Researcher: The target is a bacterial two-component system response regulator, with this sequence: MSSSEDSLRALVVDDSGATRLRIKSILEKCGFGIIWDSMTGIESVAKCKALNPQLIVINVPDMMGIEVIKRMLSRDNTVKMLIIGRPGQESYIGEAILIGAIDYFLEPFKDEDVAEMVWRIFQ

The starting minibinder is: MKLTKEERENLLEMIEKIRKRAEEFKDEYHEDTREFLKELAKLLEKRIKKAKSEEEENEYAIQIFAKIDKFREKGKTNVNDIIAELFLVLA

Backbone model:
């Protein structure tokens, strides 16, 4: 038995340090006890494997990002994946949803809107 | 998760690469880079040799990721290639 089984674990994946810190703060308020962050790409796959999170909040900036989420979901198809969306990324957002991401939100966003989405996912 | 035999062999190979790369940074300007690579190799080796459970392996993984994160906060990119290679092995 490990303490991590009782704590919600999340991974935040984005190349913007400011965005990672902001999302981590939102998730702390939602009751996540362990929150890691990562740059996009293969780094996030390595961290996902080690953390085994319940929630991944991830930006998909290119086709590499699509391959990343495929690897994450094929390893554990029960993980909840929420997409961070930015202008110019619409096709990648759509593809991520088709692959199995549960929802997305767009920048600019309100913290309370993201918190509400997370609450709905884990209710 | 426990490391498979293949994963352990890949990590041992990676440790050798990291140690060899550290030898490229012997001058005073790169002392922090050399020490980072040496400490990273030590953490990886400890994970292979000392972790007896999945929990202990995860604790070493946390230390490894934290060390990488802290080094990159300094803005140095001169070892991004070997860090990327390590993430491929760990993924």
């Amino acid at each position: 038995m490990s303490s991590s089984e009782d704590s919600l674990r999340a991974l935040v994946v984005d190349d913007s340090g400011a965005t990672r810190l902001r999302i981590k703060s939102i998730l702390e308020k939602c009751g996540f006890g362990i929150i890691w962050d990562s740059m996009t790409g293969i780094e996030s796959v390595a961290k996902c494997k080690a953390l085994n999170p319940q929630l991944i909040v991830i930006n998909v900036p290119d086709m590499m990002g699509i391959e990343v989420i495929k690897r994450m979901l094929s390893r554990d198809n029960t993980v909840k994946m929420l997409i961070i969306g930015r202008p110019g990324q619409e096709s990648y957002i759509g593809e991520a949803i088709l692959i199995g991401a549960i929802d997305y939100f767009l920048e600019p966003f309100k913290d309370e809107d993201v918190a509400e989405m997370v609450w709905r996912i884990f209710q | 998760m426990k490391l498979t035999k293949e994963e352990r062999e890949n990590l041992l190979e990676m440790i050798e690469k990291i140690r060899k790369r550290a030898e490229e940074f012997k001058d005073e300007y790169h002392e922090d880079t050399r020490e980072f690579l040496k400490e990273l190799a030590k953490l990886l080796e400890k994970r292979i040799k000392k972790a007896k459970s999945e929990e202990e392996e995860n604790e070493y993984a946390i230390q490894i990721f934290a060390k990488i994160d802290k080094f990159r906060e300094k803005g140095k990119t001169n070892v991004n290639d070997i860090i990327a290679e390590l993430f491929l092995v760990l993924a």

Modeller: All the structures and outcomes here are computed predictions, and none has been tested by experiment.

Researcher: The first candidate is E13→R/E45→D/L88→V. The binder's L88 rests against the target's I42, while its E13 and E45 make no lasting contact. Is this favourable for binding?

Modeller: Yes, it is predicted to be favourable, and it becomes the incumbent, the design that further swaps build on. V88 still meets the target's I42 with a shorter hydrophobic side chain, and the other two stay off the interface. The contacts don't explain the gain or single out a swap.

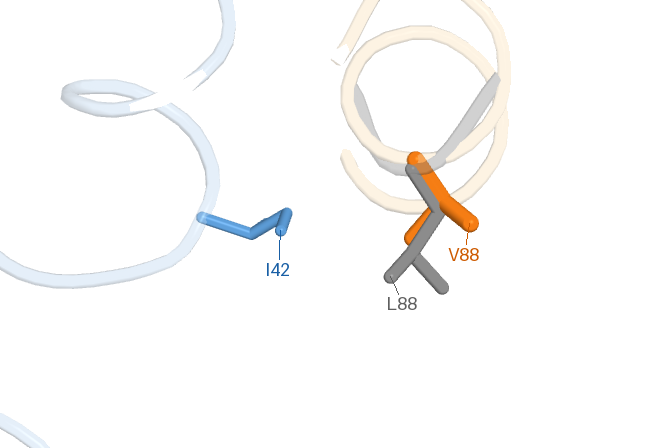
L88→V beside the target's I42, with the old side chain gray, the new one orange and the target residue blue. Dashes in these pictures mark polar contacts in a single prediction; some don't hold up in repeat predictions, and the text doesn't count them.

Researcher: Does N78→A/A84→Q hurt binding? The binder's N78 lies in a loop with no steady target contact, and its A84, in helix 4, just grazes the target's I42.

Modeller: No, it is predicted to help, and both swaps are kept. A78 finds no partner, and Q84, though longer and polar, still only brushes the target's I42. The source of the improvement is unclear.

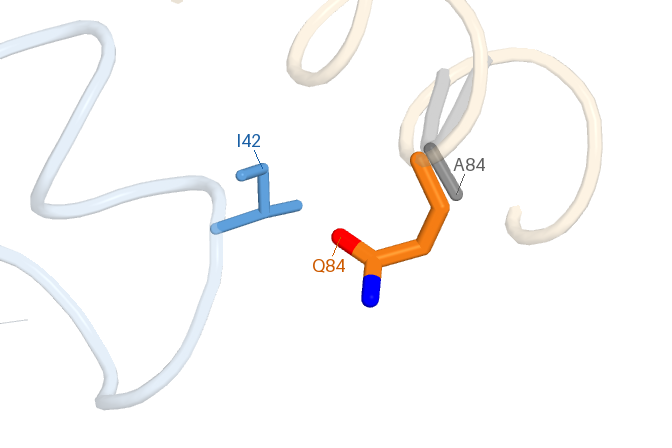
A84→Q beside the target's I42.

Researcher: Evaluate F65→M/L90→Y/A91→D: better, worse or equivalent? In binder helix 3, F65 lies against the target's W36, A46, K47 and A50. L90 skims the target's A46 and K49, and the terminal A91 nestles against its I42, V45 and A46.

Modeller: A far worse binder in the prediction, so the incumbent stays. No reliable bound arrangement emerges to read contacts from. Losing the aromatic ring or bringing a charge to a hydrophobic patch could each be costly, but their effects can't be separated here.

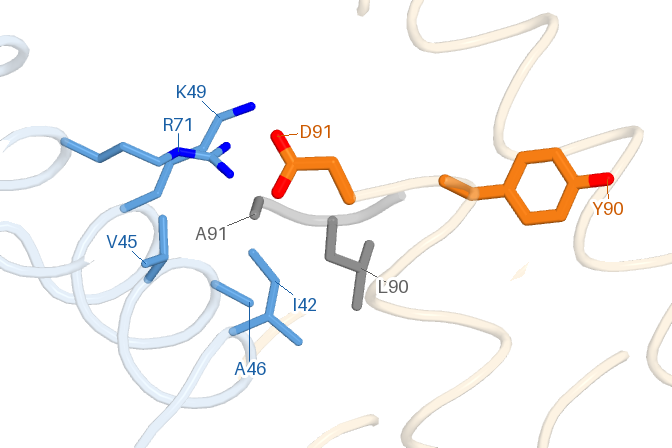
A91→D and L90→Y laid onto the earlier design's pose, with the target's I42, V45, A46, K49 and R71.

Researcher: Is N58→S/A61→L a favourable change? Both binder residues sit in helix 3 and only just reach the target's A50.

Modeller: It is predicted to be neutral and isn't carried forward. L61 now presses against the target's A50, while S58 touches it lightly. The added hydrophobic contact may be worth little, or the serine may offset it.

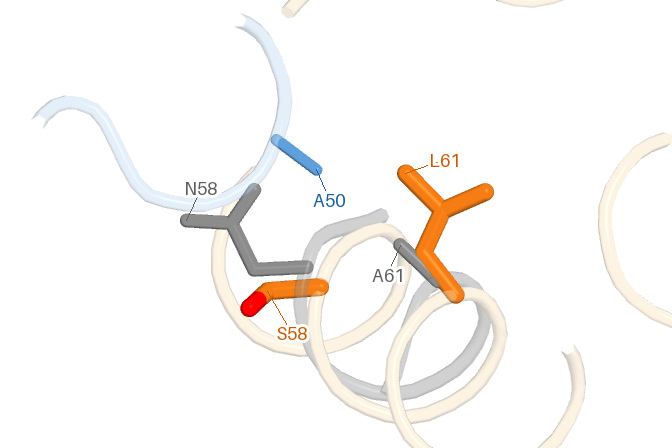
N58→S and A61→L beside the target's A50.

Researcher: Before F87→N goes on the order sheet, does it hurt binding? The ring, in binder helix 4, leans on the target's I42 and E43.

Modeller: Yes, predicted binding suffers badly, so F87 stays. N87 still reaches the target's E43 but loses I42. A small polar amide is probably a poor substitute for a ring that covers an isoleucine.

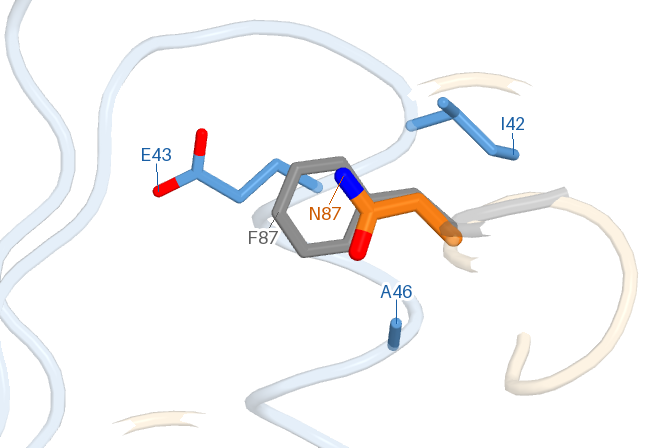
F87→N with the target's I42, E43 and A46.

Researcher: Is I18→L/Y29→A/E73→A better, worse or equivalent? These binder residues lie in helix 1, a loop and helix 3, and none consistently touches the target.

Modeller: Better, by prediction, and it becomes the incumbent. The new residues also stay off the interface, and a salt bridge from the binder's E7 to the target's K49 disappears. That bridge seems dispensable, but the contacts don't account for the gain.

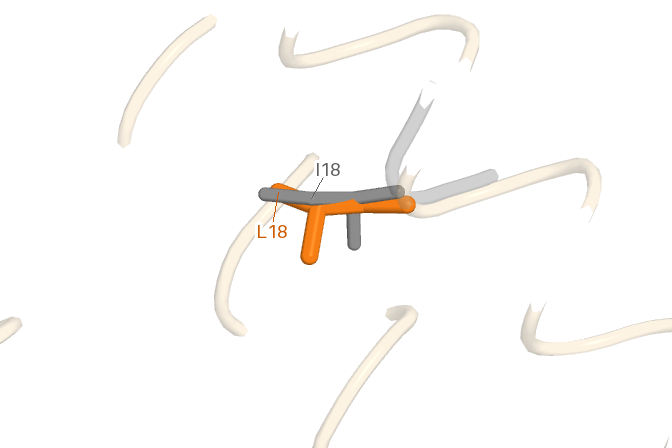
I18→L, with no target residue near enough to be drawn.

Researcher: Would K52→R favour binding? This lysine is in a binder loop and has no regular partner on the target.

Modeller: It is computed to be neither favourable nor harmful, so the incumbent keeps K52. Arginine preserves the positive charge and likewise makes no steady contact, which probably leaves the target facing much the same surface.

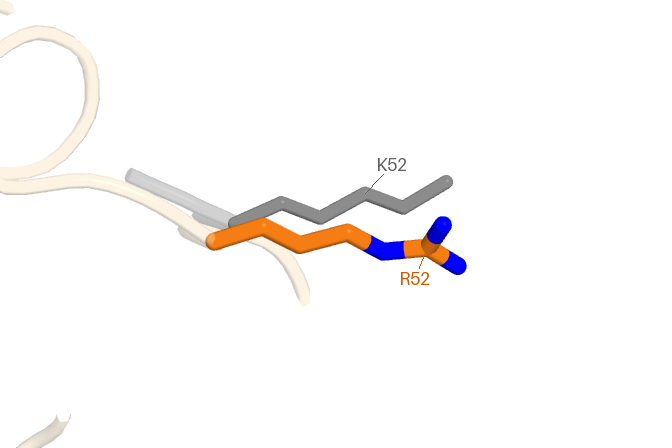
K52→R, with no target residue within drawing range.

Researcher: Does N58→L/F65→L/L90→F hurt? In the incumbent, N58 now sits against the target's A50. F65 covers the target's W36, A46, K47 and A50, and L90 grazes its A46 and K49.

Modeller: Yes, modelled binding suffers, and the candidate is dropped. L58 and F90 keep their predecessors' contacts, but L65 retains only the target's K47. Leucine may be too small to span the patch the ring covers, although the other swaps could contribute.

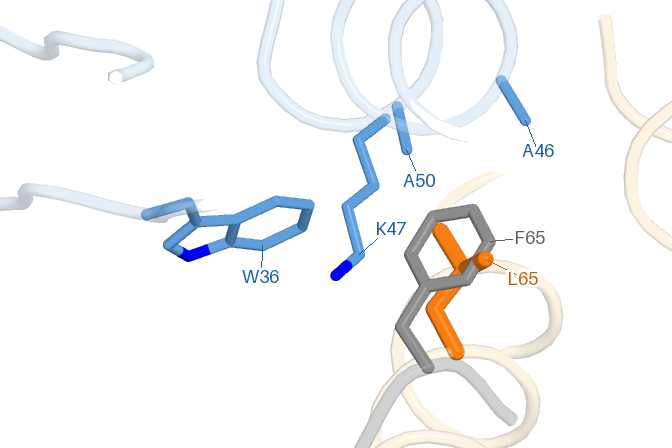
F65→L with the target's W36, A46, K47 and A50.

Researcher: Evaluate I62→F/R72→F/A91→N. In binder helix 3, I62 touches the target's W36, and R72 forms a salt bridge with its E43 while lying near its similarly charged K47. A91 meets the target's I42, V45 and A46.

Modeller: A much worse binder is predicted, and the incumbent stands. The candidate can't be placed on the target with confidence. Crowding at 62, removal of the charge at 72 and a larger, polar residue at 91 are all plausible causes.

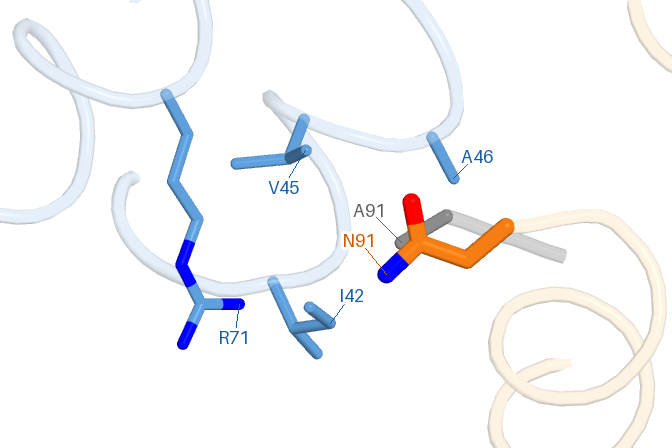
A91→N with the target's I42, V45, A46 and R71.

Researcher: Is A91→L favourable on its own? The binder's last residue has only a methyl side chain where it meets the target's I42, V45 and A46.

Modeller: No, it is predicted to be strongly unfavourable, so alanine stays. L91 keeps those neighbours and adds a backbone hydrogen bond to the target's K49, so the contacts alone don't explain the loss. My inference is that space is tight, and even a hydrophobic side chain fits poorly if it is bulky.

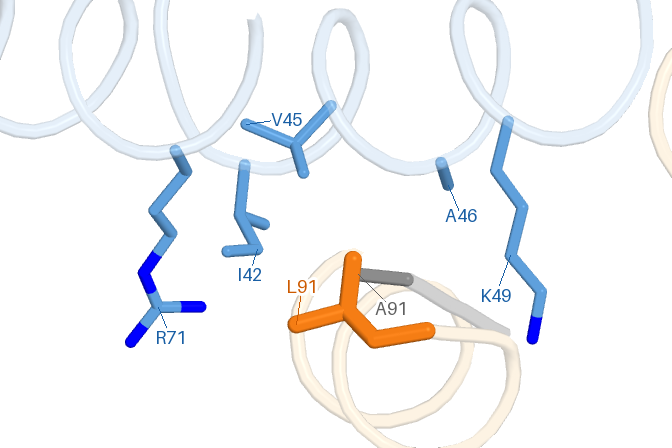
A91→L with the target's I42, V45, A46, K49 and R71.

Researcher: Would D69→E/F87→E/L90→Q harm binding? The binder's D69, in helix 3, makes a salt bridge with the target's K47, close to its acidic D37 and E43. F87 rests on the target's I42 and E43, and L90 brushes its A46 and K49.

Modeller: Yes, expected binding suffers severely, and none of these swaps is kept. There is no dependable model of the complex. Glutamate at 87 would replace a hydrophobic ring with a negative charge beside the target's E43, a likely problem that this candidate doesn't isolate.

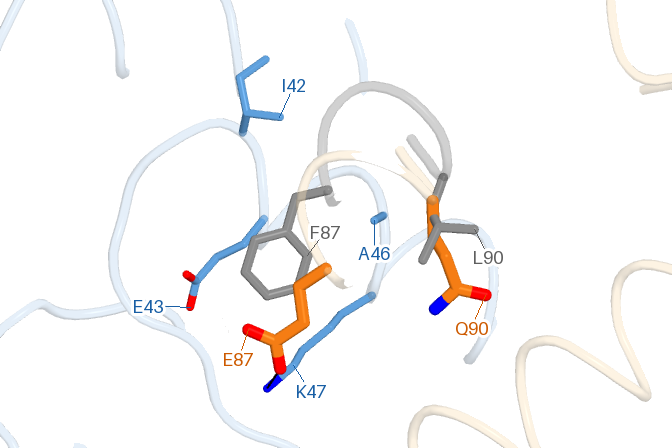
F87→E and L90→Q with the target's I42, E43, A46 and K47.

Researcher: Better, worse or equivalent for I62→V/F65→Y/F87→T? The binder's I62 and F65 share the target's W36, with F65 also reaching its A46, K47 and A50. F87 contacts the target's I42 and E43.

Modeller: Far worse, as predicted, leaving the incumbent in place. How this candidate would sit on the target is uncertain. Valine and threonine offer less hydrophobic surface, and tyrosine adds a hydroxyl that may be hard to bury. Any of them could matter.

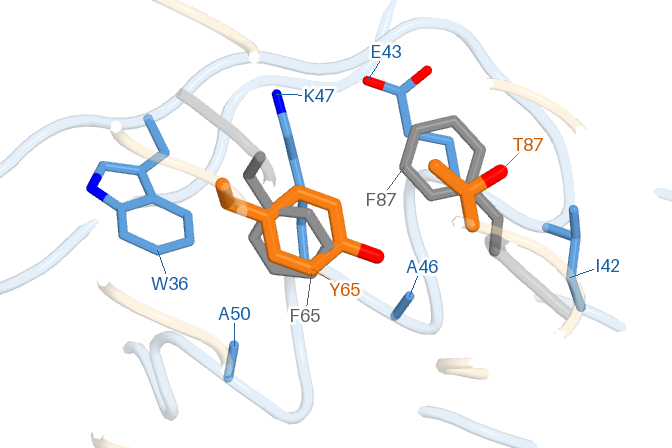
F65→Y and F87→T with the target's W36, I42, E43, A46, K47 and A50.

Researcher: Is F87→A favourable? It trims the binder's side chain against the target's I42 and E43 to a methyl group.

Modeller: No, the prediction is unfavourable, and F87 remains. A87 still touches both residues. Elsewhere, the binder's I62 takes over contact with the target's A50 from F65, and its R72 is no longer near the target's K47. The penalty is milder than with asparagine, suggesting that position 87 needs both hydrophobicity and size, and alanine supplies only the first.

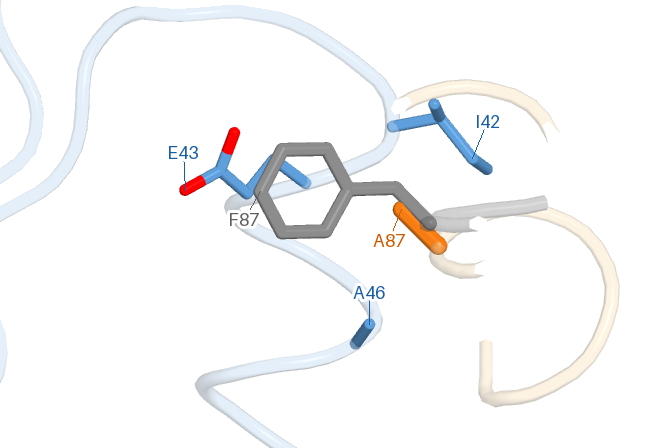
F87→A with the target's I42, E43 and A46.

Researcher: Before I order F65→E, does it hurt binding? It puts an acid where the binder's ring meets the target's W36, A46, K47 and A50.

Modeller: Yes, predicted binding falls sharply, so the swap is discarded. E65 keeps the target's W36 and K47 but loses A46 and A50, and the binder's N58 also loses its packing against A50. Despite the nearby lysine, this patch appears to favour a broad nonpolar face over a negative charge.

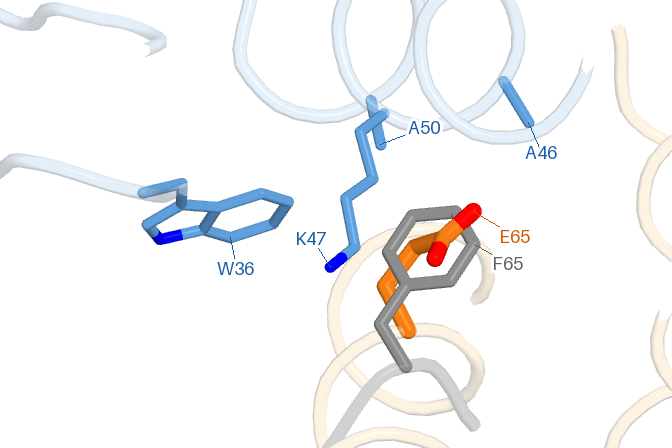
F65→E with the target's W36, A46, K47 and A50.

Researcher: Evaluate A91→V, at the binder's contact with the target's I42, V45 and A46: better, worse or equivalent?

Modeller: A worse binder by prediction, so A91 is retained. Like leucine, valine keeps those contacts and gains a backbone hydrogen bond to the target's K49. It costs less than leucine does, which fits a penalty that grows with side chain size.

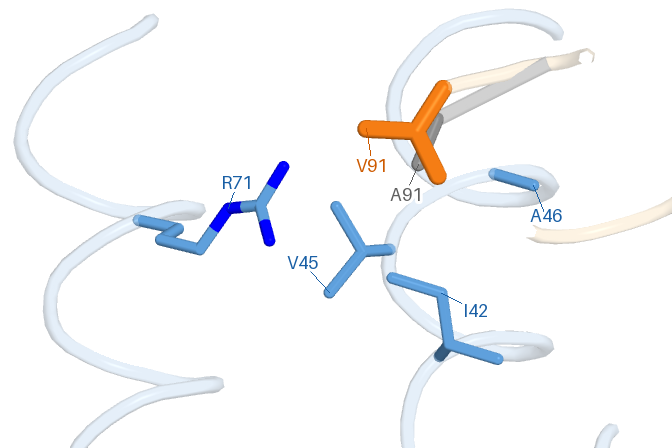
A91→V with the target's I42, V45, A46 and R71.

Researcher: Does F65→L/D69→E/R72→V damage binding? Along binder helix 3, F65 spans the target's W36, A46, K47 and A50, while D69 and R72 form salt bridges to its K47 and E43 respectively.

Modeller: Yes, computed binding suffers greatly, and the incumbent is unchanged. L65 touches only the target's K47. E69 keeps its bridge and remains near the target's acidic E43, while V72 has no steady contact. Reduced packing and a lost salt bridge probably combine, though their shares are unknown.

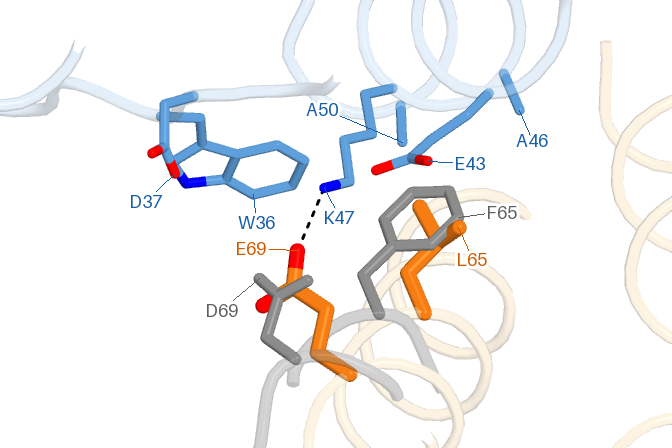
F65→L and D69→E with the target's W36, D37, E43, A46, K47 and A50.

Researcher: Is I62→L a favourable change? The binder's isoleucine rests against the target's W36.

Modeller: Yes, it is predicted to be favourable and becomes the incumbent. L62 keeps the target's W36 and extends to its A50 and L51, and the binder's E54 gains a salt bridge with the target's R75. Leucine is the same size as isoleucine but branches farther from the backbone, which may fit this hydrophobic surface better.

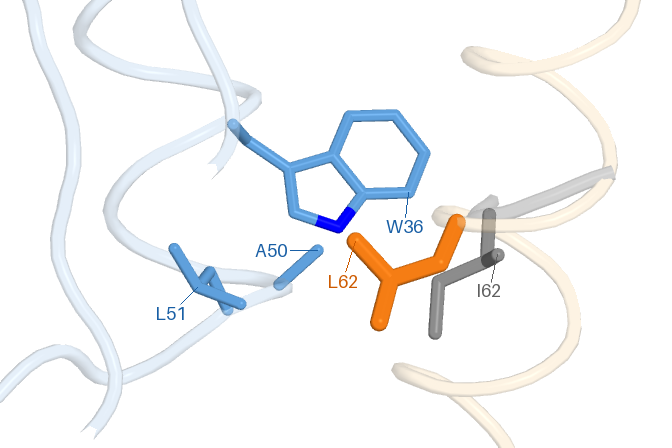
I62→L with the target's W36, A50 and L51.

Researcher: Which design is best overall?

Modeller: That last incumbent, carrying E13→R/I18→L/Y29→A/E45→D/I62→L/E73→A/N78→A/A84→Q/L88→V. It is predicted to be far better than the start, and its interface is modelled with confidence. Its sequence is: MKLTKEERENLLRMIEKLRKRAEEFKDEAHEDTREFLKELAKLLDKRIKKAKSEEEENEYALQIFAKIDKFRAKGKTAVNDIIQELFVVLA

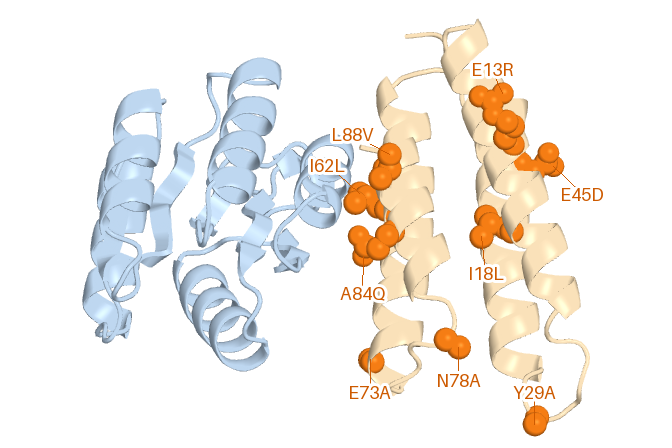
The whole final complex, with the target pale blue, the binder pale orange and side chains that differ from the start as orange spheres.

Researcher: What does this target want from a binder?

Modeller: The predictions favour closely fitted hydrophobic side chains over the target's W36, I42, V45, A46, A50 and L51. On the binder, that means phenylalanine at both 65 and 87, leucine at 62 and a small alanine at 91. Alongside them, V88 contacts the target's I42 and N58 its A50.

Around that core, the favoured design pairs the binder's E54, D69 and R72 with the target's R75, K47 and E43 respectively. None of those binder residues is swapped alone, so the value of each salt bridge is less certain.

The predictions argue against shrinking either phenylalanine, making those positions polar or charged, or enlarging residue 91, even when the larger residue comes with an extra hydrogen bond.